# Side-chain replacements at an antibody interface with a GntR-family regulator

The target was a GntR-family regulatory protein from Micromonospora, or possibly one domain of it: MTPVPIPHSAQEIADDLTRRIGAGEFPRGARLPTYDALAVEYGSARRTVARAVDALKARGIVVGVPGSGTYVAEA

The starting design was an antibody Fv: VH: EVQLVQSGAEVKKPGASVKVSCKASGYKFTDNMIHWVRQAPGQGLEWIGGILLENLETFYRRKFQGRVTMTADTSTSTVYMELSSLRSEDTAVYYCARFDDDYVDKEYWGQGTLVTVSS VL: DVQVTQSPSSLSASVGDRVTITCRSSESLSEDDPQDAFSWYLHKPGKAPQLLIYEASTRASGVPDRFSGSGSGTDFTLTISSLQPEDFATYYCQQELPTNDTFGQGTKVEIK

Here is the predicted structure of the unmutated complex.
Amino acid sequence: MTPVPIPHSAQEIADDLTRRIGAGEFPRGARLPTYDALAVEYGSARRTVARAVDALKARGIVVGVPGSGTYVAEA
Amino acid sequence: EVQLVQSGAEVKKPGASVKVSCKASGYKFTDNMIHWVRQAPGQGLEWIGGILLENLETFYRRKFQGRVTMTADTSTSTVYMELSSLRSEDTAVYYCARFDDDYVDKEYWGQGTLVTVSS
Amino acid sequence: DVQVTQSPSSLSASVGDRVTITCRSSESLSEDDPQDAFSWYLHKPGKAPQLLIYEASTRASGVPDRFSGSGSGTDFTLTISSLQPEDFATYYCQQELPTNDTFGQGTKVEIK
């Protein structure tokens, strides 16, 4: 098993998610993977993912729905 | 409110297996990774592994690889940790835990399950 | 794998004392934000662990301000500025990764 080299920063995660959403990997209204799933994918702490997603919320790219998850914004 | 309720204490002989359950109750079961952590008497906390409920992918601490299996039954909102080839040093309290998706500083822990391995 | 070494393993203190506990990680997790992966927990017998500090220095909700965390890279510190009776417990540091959580071995804080 090869160790993961360096965890992605919150900035790198936010930029990559923005690219993936813009490429249509997550359509409008779609639910993003959970913070835990994203943490595994990027090799980063769960709270680093949370900061990245907060940046996307601030830019209007995604919407958090308490108790339900994070969704790509409709408009 | 999310709660994690674990199965009861177990007494096992060396070489046996134990399967501990962790049942989520409340309306938020399906959104989080479930971690398993243990504490042997006189020892610190030790992470065993986790199961990502989104796709059922499992991750195990190297020292447990080959002896631990984590599974989930979504119809009953329950995750399981099975530890095989038990040794006396596996005597510990075993906890399941998860993080809240909305609040980065909120965690939910099961009540703990004592597993005693003795001849 | 990351190793986390915590010291001291135990200490005796009186109410009102300043207490300092240290942890050292065998590796820095990130060149950019190493503190993001470091937390402190309080653990009392018969109870589940309780998160005190996350991201090296941020207090969890409801945690009194006498608890503070600091550190970066591989060296991290928990400080209790004025020990209270309810603070006698075992404290753990944790370096958090999604597939490789590592706890320190713990520090038992006992009343003198």

The site included a helical stretch bearing D36, A37 and V40, a basic helix bearing R46, R47 and R51, and loop residues such as T34, S44 and P66. Antibody residues carry the prefix VH or VL, and unprefixed residues belong to the target. Numbering is sequential along each chain and follows no antibody scheme. Every structure and binding outcome was computed, with nothing measured experimentally.

## The VH loops and the surroundings of R46 and R47

The first step, VH N32→E, replaced a CDR-H1 asparagine that only grazed target D36 and R46. Predicted binding was weaker than for the starting design, which remained the running best. The glutamate kept only a marginal contact with D36, while VL D32 came to rest against S9. A longer, negatively charged side chain was probably a poor neighbor for the target aspartate.

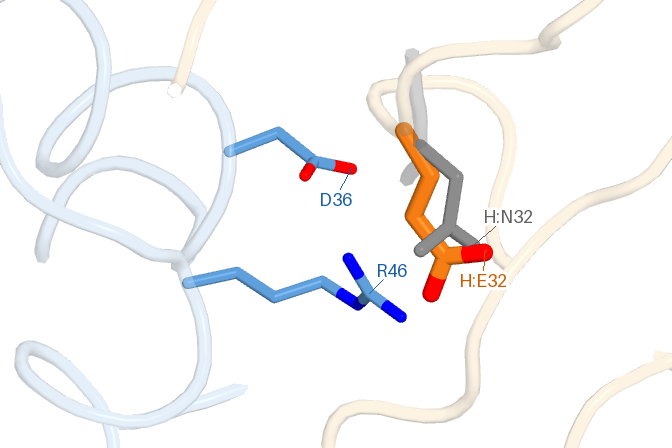
VH N32→E near target D36 and R46, with the old side chain in gray, the new one in orange and target residues in blue. Here and below, any dashes link polar atoms that lie close in one sampled model; the text goes by what most predictions agree on, which may be fewer bonds.

In CDR-H2, VH L52→R changed a leucine that lay against target D36 and A37. The variant scored below the running best. Arginine merely brushed T34 and A37, and hydrogen bonds were lost from VH M33 to D36 and from VH E54 to T34. New VL contacts with S9 and V40 did not compensate. Despite the acidic residue nearby, the long cation apparently fitted poorly and disturbed its neighbors.

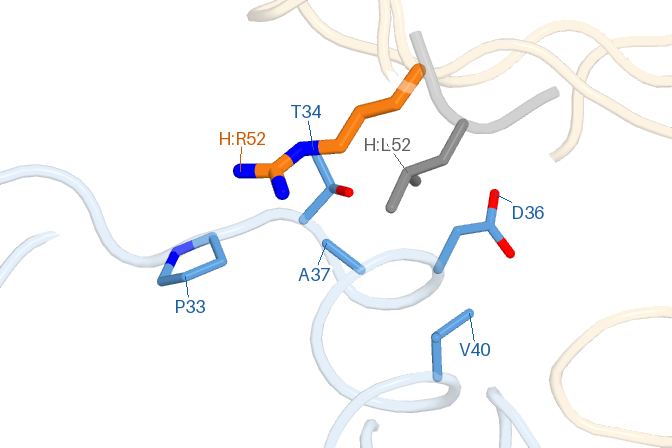
VH L52→R with target P33, T34, D36, A37 and V40.

VL S39→F put an aromatic ring in place of a CDR-L1 serine in slight contact with R47. It was computed to be unfavorable. The ring did press against R47, and CDR-L3 added contacts with V40 and S44, but VH E107 and VL E96 lost their salt bridges to R47, as did VL E55 to R51. The added bulk likely displaced the arginines from their acidic partners.

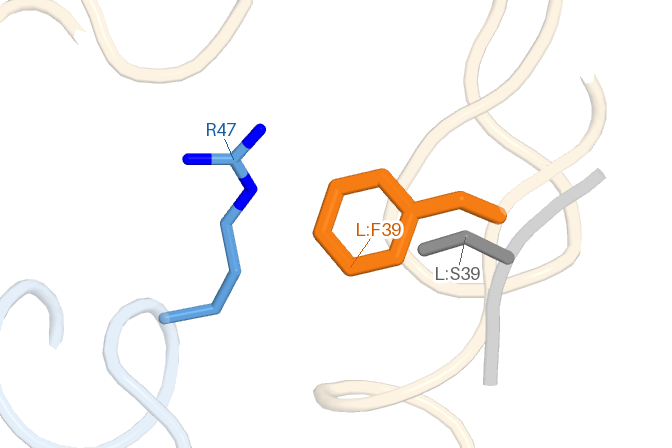
VL S39→F beside target R47.

The next step, VH F99→P, removed a CDR-H3 ring that rested on R46. This was expected to hurt binding. Proline still contacted R46 and VL made additional contacts, but the VH E107 salt bridge to R47 disappeared and VH K28 approached the like-charged R31. Proline may have distorted the loop, and it offered no aromatic face to the arginine.

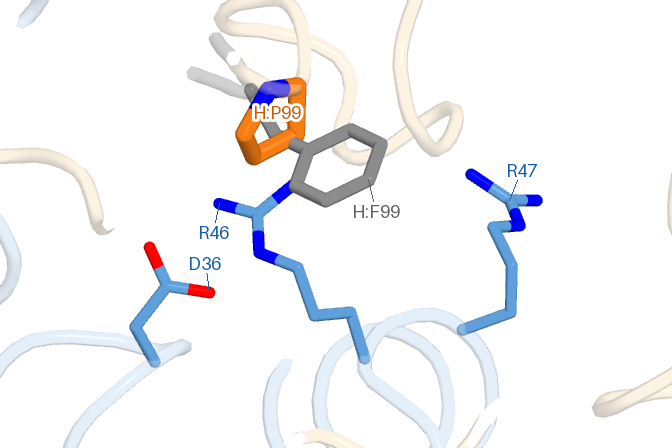
VH F99→P with target D36, R46 and R47.

Further along CDR-H3, VH D102→S shortened an aspartate that touched P66 and hydrogen-bonded to the G67 backbone. The design scored below the running best. No reliable bound arrangement was obtained, so its contacts could not explain the result. Loss of an anchor on that target loop was only a possibility.

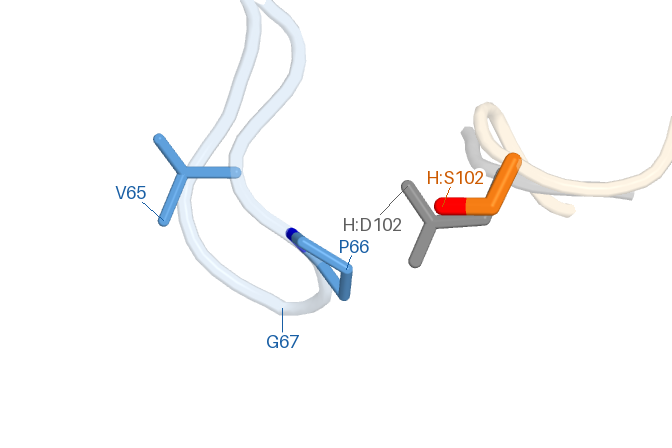
VH D102→S with target V65, P66 and G67.

VH N32→G removed the side chain of the asparagine lying at the edge of target D36 and R46. Predicted binding was stronger, and this design became the running best. Glycine itself hardly touched T34 and D36, but VH D31 and VH D101 both settled against T34, although VH E54 lost its hydrogen bond to the T34 backbone. Taken with the glutamate result, this suggested that extra room or backbone freedom here let neighboring residues approach the target.

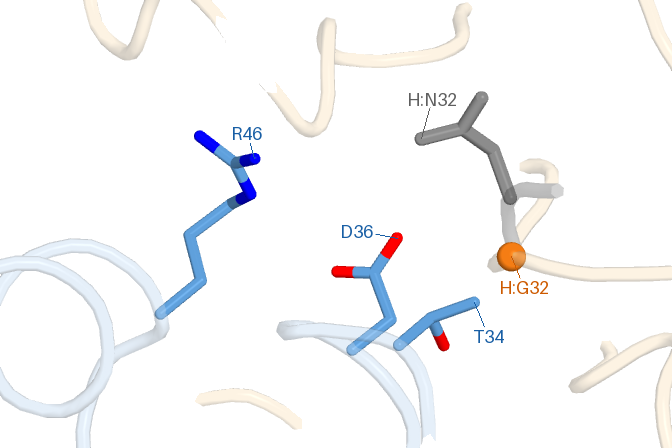
VH N32→G near target T34, D36 and R46.

## CDR-L3, CDR-H2 and the target helices

With VH G32 carried forward, VL E96→M replaced a CDR-L3 glutamate that formed a salt bridge with R47. The replacement was predicted to be harmful. Methionine only skimmed A45, R46 and R47, and packing was lost between VH V104 and R47 and between VL P98 and S44. VH D101 gained a salt bridge to R46 but also neared the acidic target D36. Removing a countercharge from R47 was the likeliest cost.

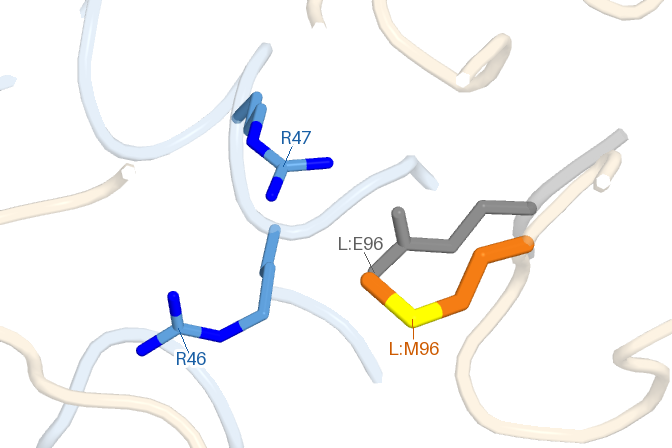
VL E96→M with target R46 and R47.

VH L52→V shortened the leucine, which in the running best spanned target D36, A37 and V40. Predicted binding was far weaker. Valine scarcely reached A37 and V40, while VH E54 gained packing on T34 and VH D101 again paired with R46 close to D36. Since arginine had also lost the packing here, leucine's particular reach and shape seemed to matter, and hydrophobicity alone was insufficient.

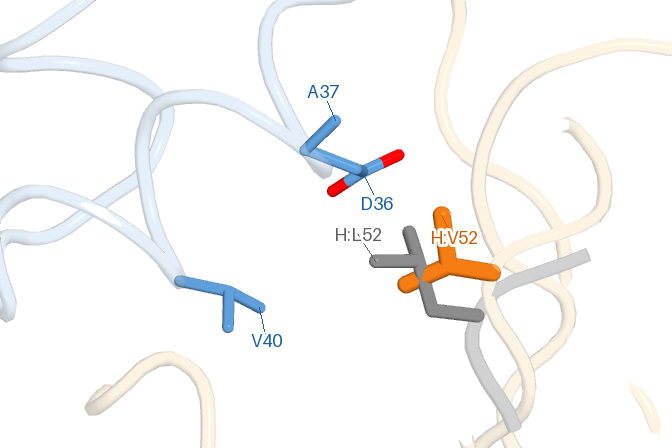
VH L52→V facing target D36, A37 and V40.

In CDR-L3, VL P98→A exchanged a proline that sat against A39, V40 and S44. The replacement was computed to be favorable and joined VH G32 in the running best. Alanine retained the packing on A39 and made a backbone-to-backbone hydrogen bond with S44, while VL D36 gained contact with T48. Unlike proline, alanine has an amide hydrogen and a less restricted backbone, either of which could have allowed the new bond.

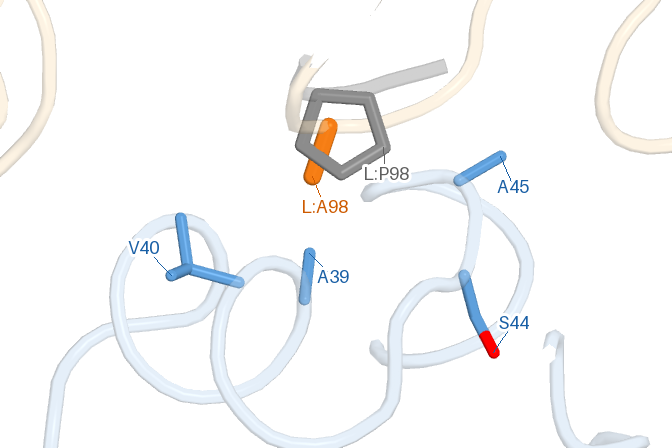
VL P98→A with target A39, V40, S44 and A45.

## CDR-H3 and CDR-L3 around the basic helix

VH V104→Y enlarged a valine that leaned on R47 and bonded to it through the main chain. The variant scored below the running best. Tyrosine kept that hydrogen bond, lay against A50, and added bonds to the A50 backbone and D54. However, it no longer packed against R47, VH L52 lost V40, and VH D101 approached target D36. The larger residue may have bought its polar contacts at the expense of the existing fit.

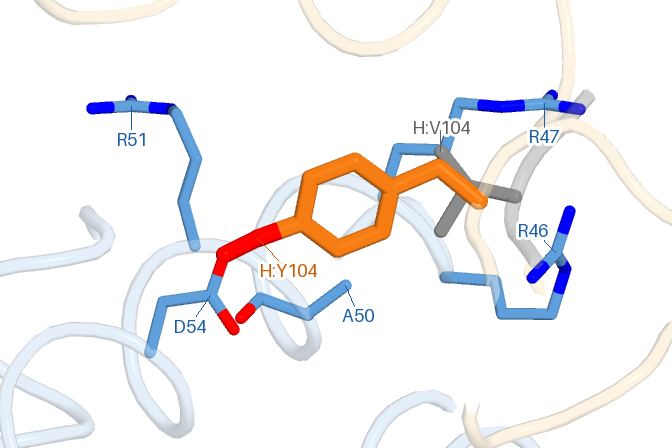
VH V104→Y with target R46, R47, A50, R51 and D54.

VH D101→V removed an aspartate that contacted T34 and Y35 and hydrogen-bonded to the Y35 backbone. Predicted binding was essentially unchanged, and the replacement was not kept. Valine lay against G67 instead, and VL L97 lost contact with P7. The aspartate's interactions seemed to bring little net benefit, perhaps because they placed a negative charge in the vicinity of target D36.

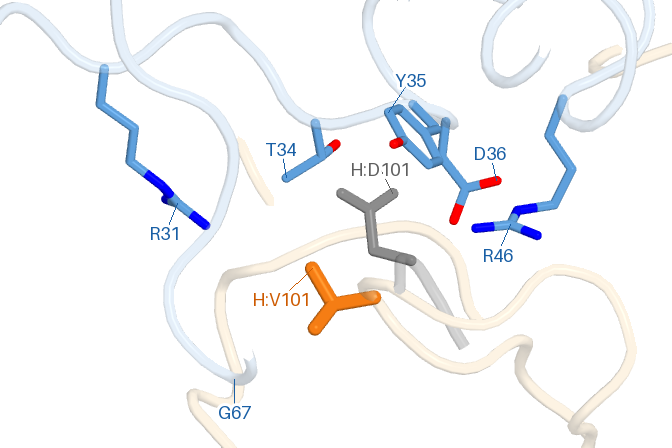
VH D101→V among target R31, T34, Y35, D36, R46 and G67.

VL E96→L placed a branched hydrocarbon where glutamate paired with R47. This design scored far below the running best. Leucine made only glancing contacts with A45, R46 and R47. Along with the salt bridge went the VL A98 backbone bond to S44 and the VL L97 contact with P7. Together with the methionine result, this implied that the carboxylate both balanced R47 and helped seat CDR-L3.

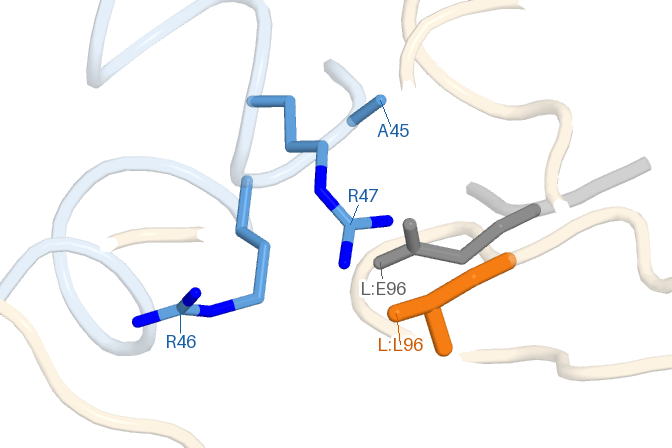
VL E96→L with target A45, R46 and R47.

At the adjacent position, VL L97→N substituted a polar amide for a leucine that rested on P7. It was predicted to be harmless but offered no gain, so the running best stood. Asparagine lightly touched S44 and A45, and VH V104 picked up contact with Y35. The hydrophobic contact with P7 appeared dispensable.

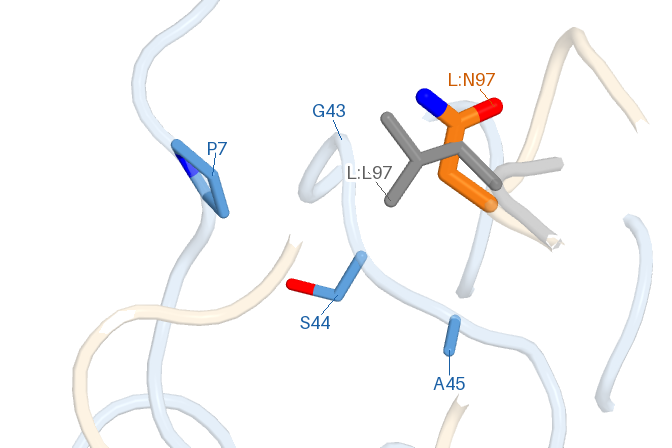
VL L97→N with target P7, G43, S44 and A45.

## The surface around target D36 and R46

VH M33→R altered a CDR-H1 methionine that lay against target D36 and bonded to it through the backbone. The replacement was expected to hurt. Arginine preserved the packing but lost the hydrogen bond and formed no salt bridge, although VL E96 gained a bond to the R46 backbone. As at VH position 52, local geometry seemed to count for more than an opposite charge near D36.

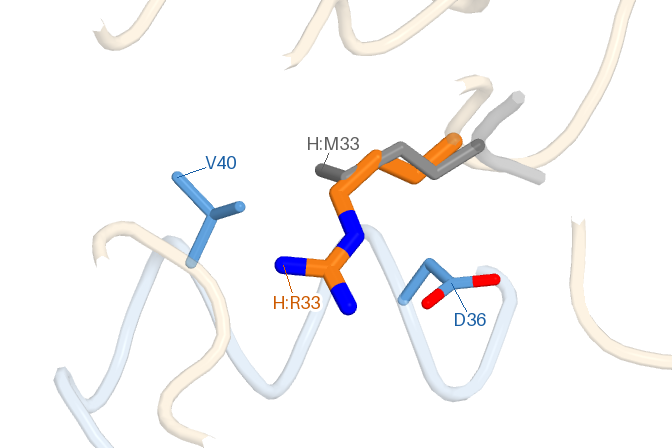
VH M33→R near target D36 and V40.

VH D101→S put a small hydroxyl side chain in place of the aspartate touching T34 and Y35. The variant scored about level with the running best and was not adopted. Serine traded those contacts for a hydrogen bond from its backbone to R46. With valine similarly tolerated, this position appeared not to require a charge.

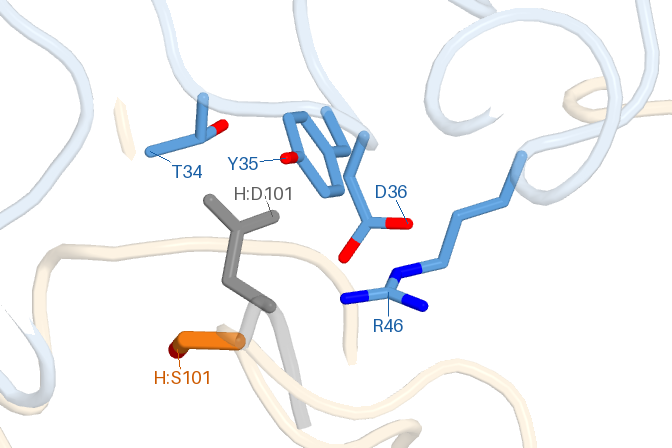
VH D101→S with target T34, Y35, D36 and R46.

VH F99→Y added a hydroxyl to the ring lying on R46. The change was computed to be neutral, and phenylalanine was retained. Tyrosine also rested on R46, with no contacts gained or lost elsewhere. Set beside the proline result, this suggested that either aromatic residue could supply a flat face for the arginine while preserving the loop's shape.

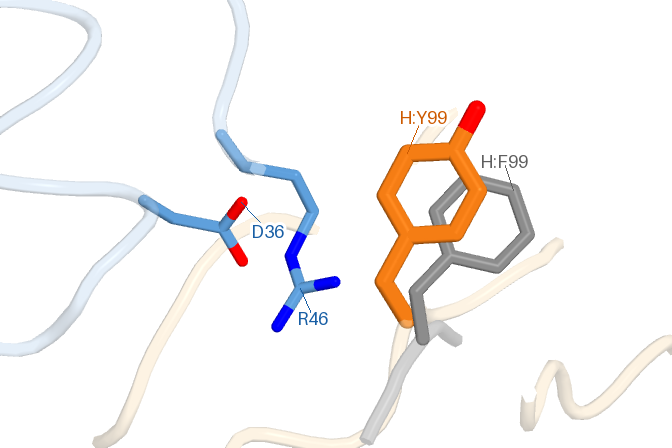
VH F99→Y beside target D36 and R46.

## The contacts at S9 and V40

In CDR-L1, VL D32→E lengthened an aspartate that touched S9. Predicted binding stayed about the same, leaving the running best in place. Glutamate kept the contact and added a hydrogen bond to S9, but it also came near the like-charged E12. The attraction and repulsion may have roughly cancelled.

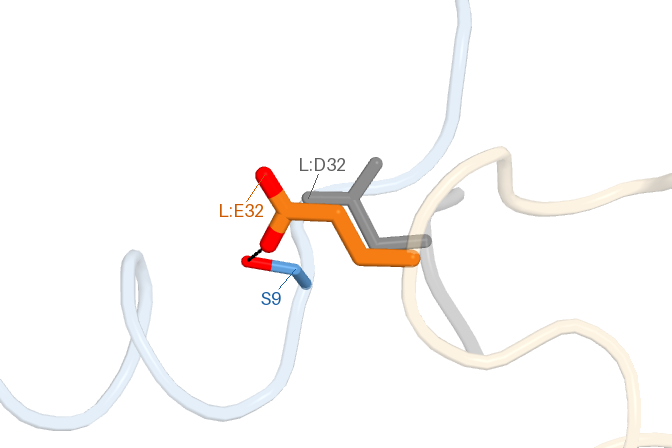
VL D32→E next to target S9.

VH F59→I replaced a CDR-H2 phenylalanine that covered V40. This was predicted to be harmful. Isoleucine still contacted V40, and VH D101 formed a salt bridge with R46 while nearing target D36. These contacts did not clearly explain the loss, though the broader ring may have shielded the valine more completely.

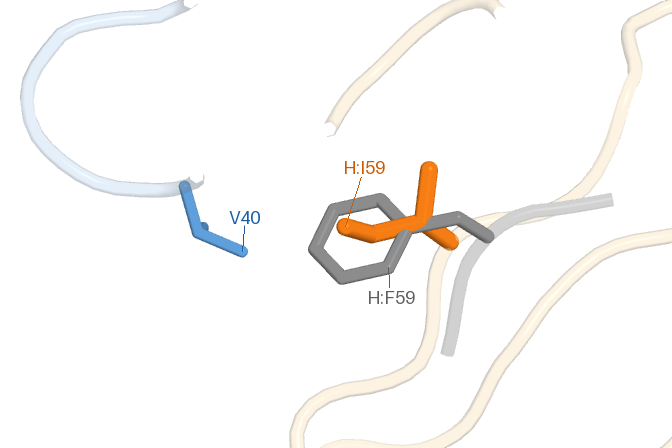
VH F59→I facing target V40.

## The interface as a whole

The best design overall carried VH N32→G / VL P98→A: VH: EVQLVQSGAEVKKPGASVKVSCKASGYKFTDGMIHWVRQAPGQGLEWIGGILLENLETFYRRKFQGRVTMTADTSTSTVYMELSSLRSEDTAVYYCARFDDDYVDKEYWGQGTLVTVSS VL: DVQVTQSPSSLSASVGDRVTITCRSSESLSEDDPQDAFSWYLHKPGKAPQLLIYEASTRASGVPDRFSGSGSGTDFTLTISSLQPEDFATYYCQQELATNDTFGQGTKVEIK

Its predicted binding was far stronger than that of the starting design, and its interface was modelled with moderate confidence. Both retained replacements made a loop residue smaller and its backbone less constrained.

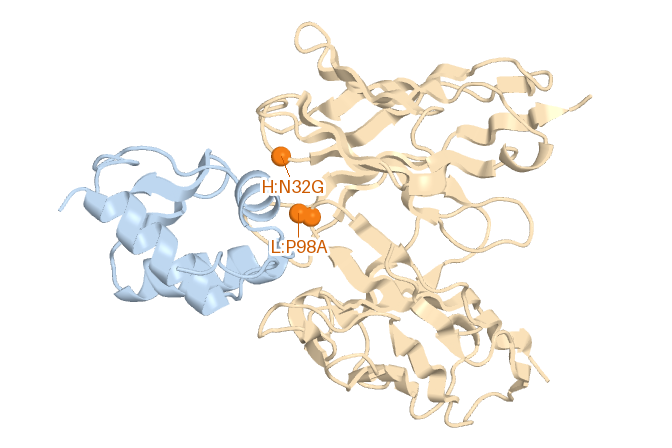
The whole final complex, with the target in pale blue, the binder in pale orange and the replacements VH N32→G / VL P98→A as orange spheres.

The predictions favored a binder that met the target's basic helix with acidic side chains. The clearest case was VL E96 opposite R47, accompanied in the model by VH E107 at the same arginine and VL D36 at R51. They also favored an aromatic ring at VH position 99 against R46, the compact VH V104 against R47 and, less certainly, VH D102 at the P66–G67 loop. Along target D36, A37 and V40, the preferred partners were the nonpolar VH M33, VH L52 and VH F59, with small residues nearby: glycine at VH position 32 and alanine at VL position 98.

VH position 101 and VL positions 32 and 97 tolerated the alternatives tried. The predictions argued against hydrophobic replacements for VL E96, shortening VH L52, glutamate at VH position 32, proline at VH position 99, arginine at VH positions 33 or 52, and large rings at VL position 39 or VH position 104. In these models, added bulk that made new contacts did not repay the salt bridges and close packing that were lost with it.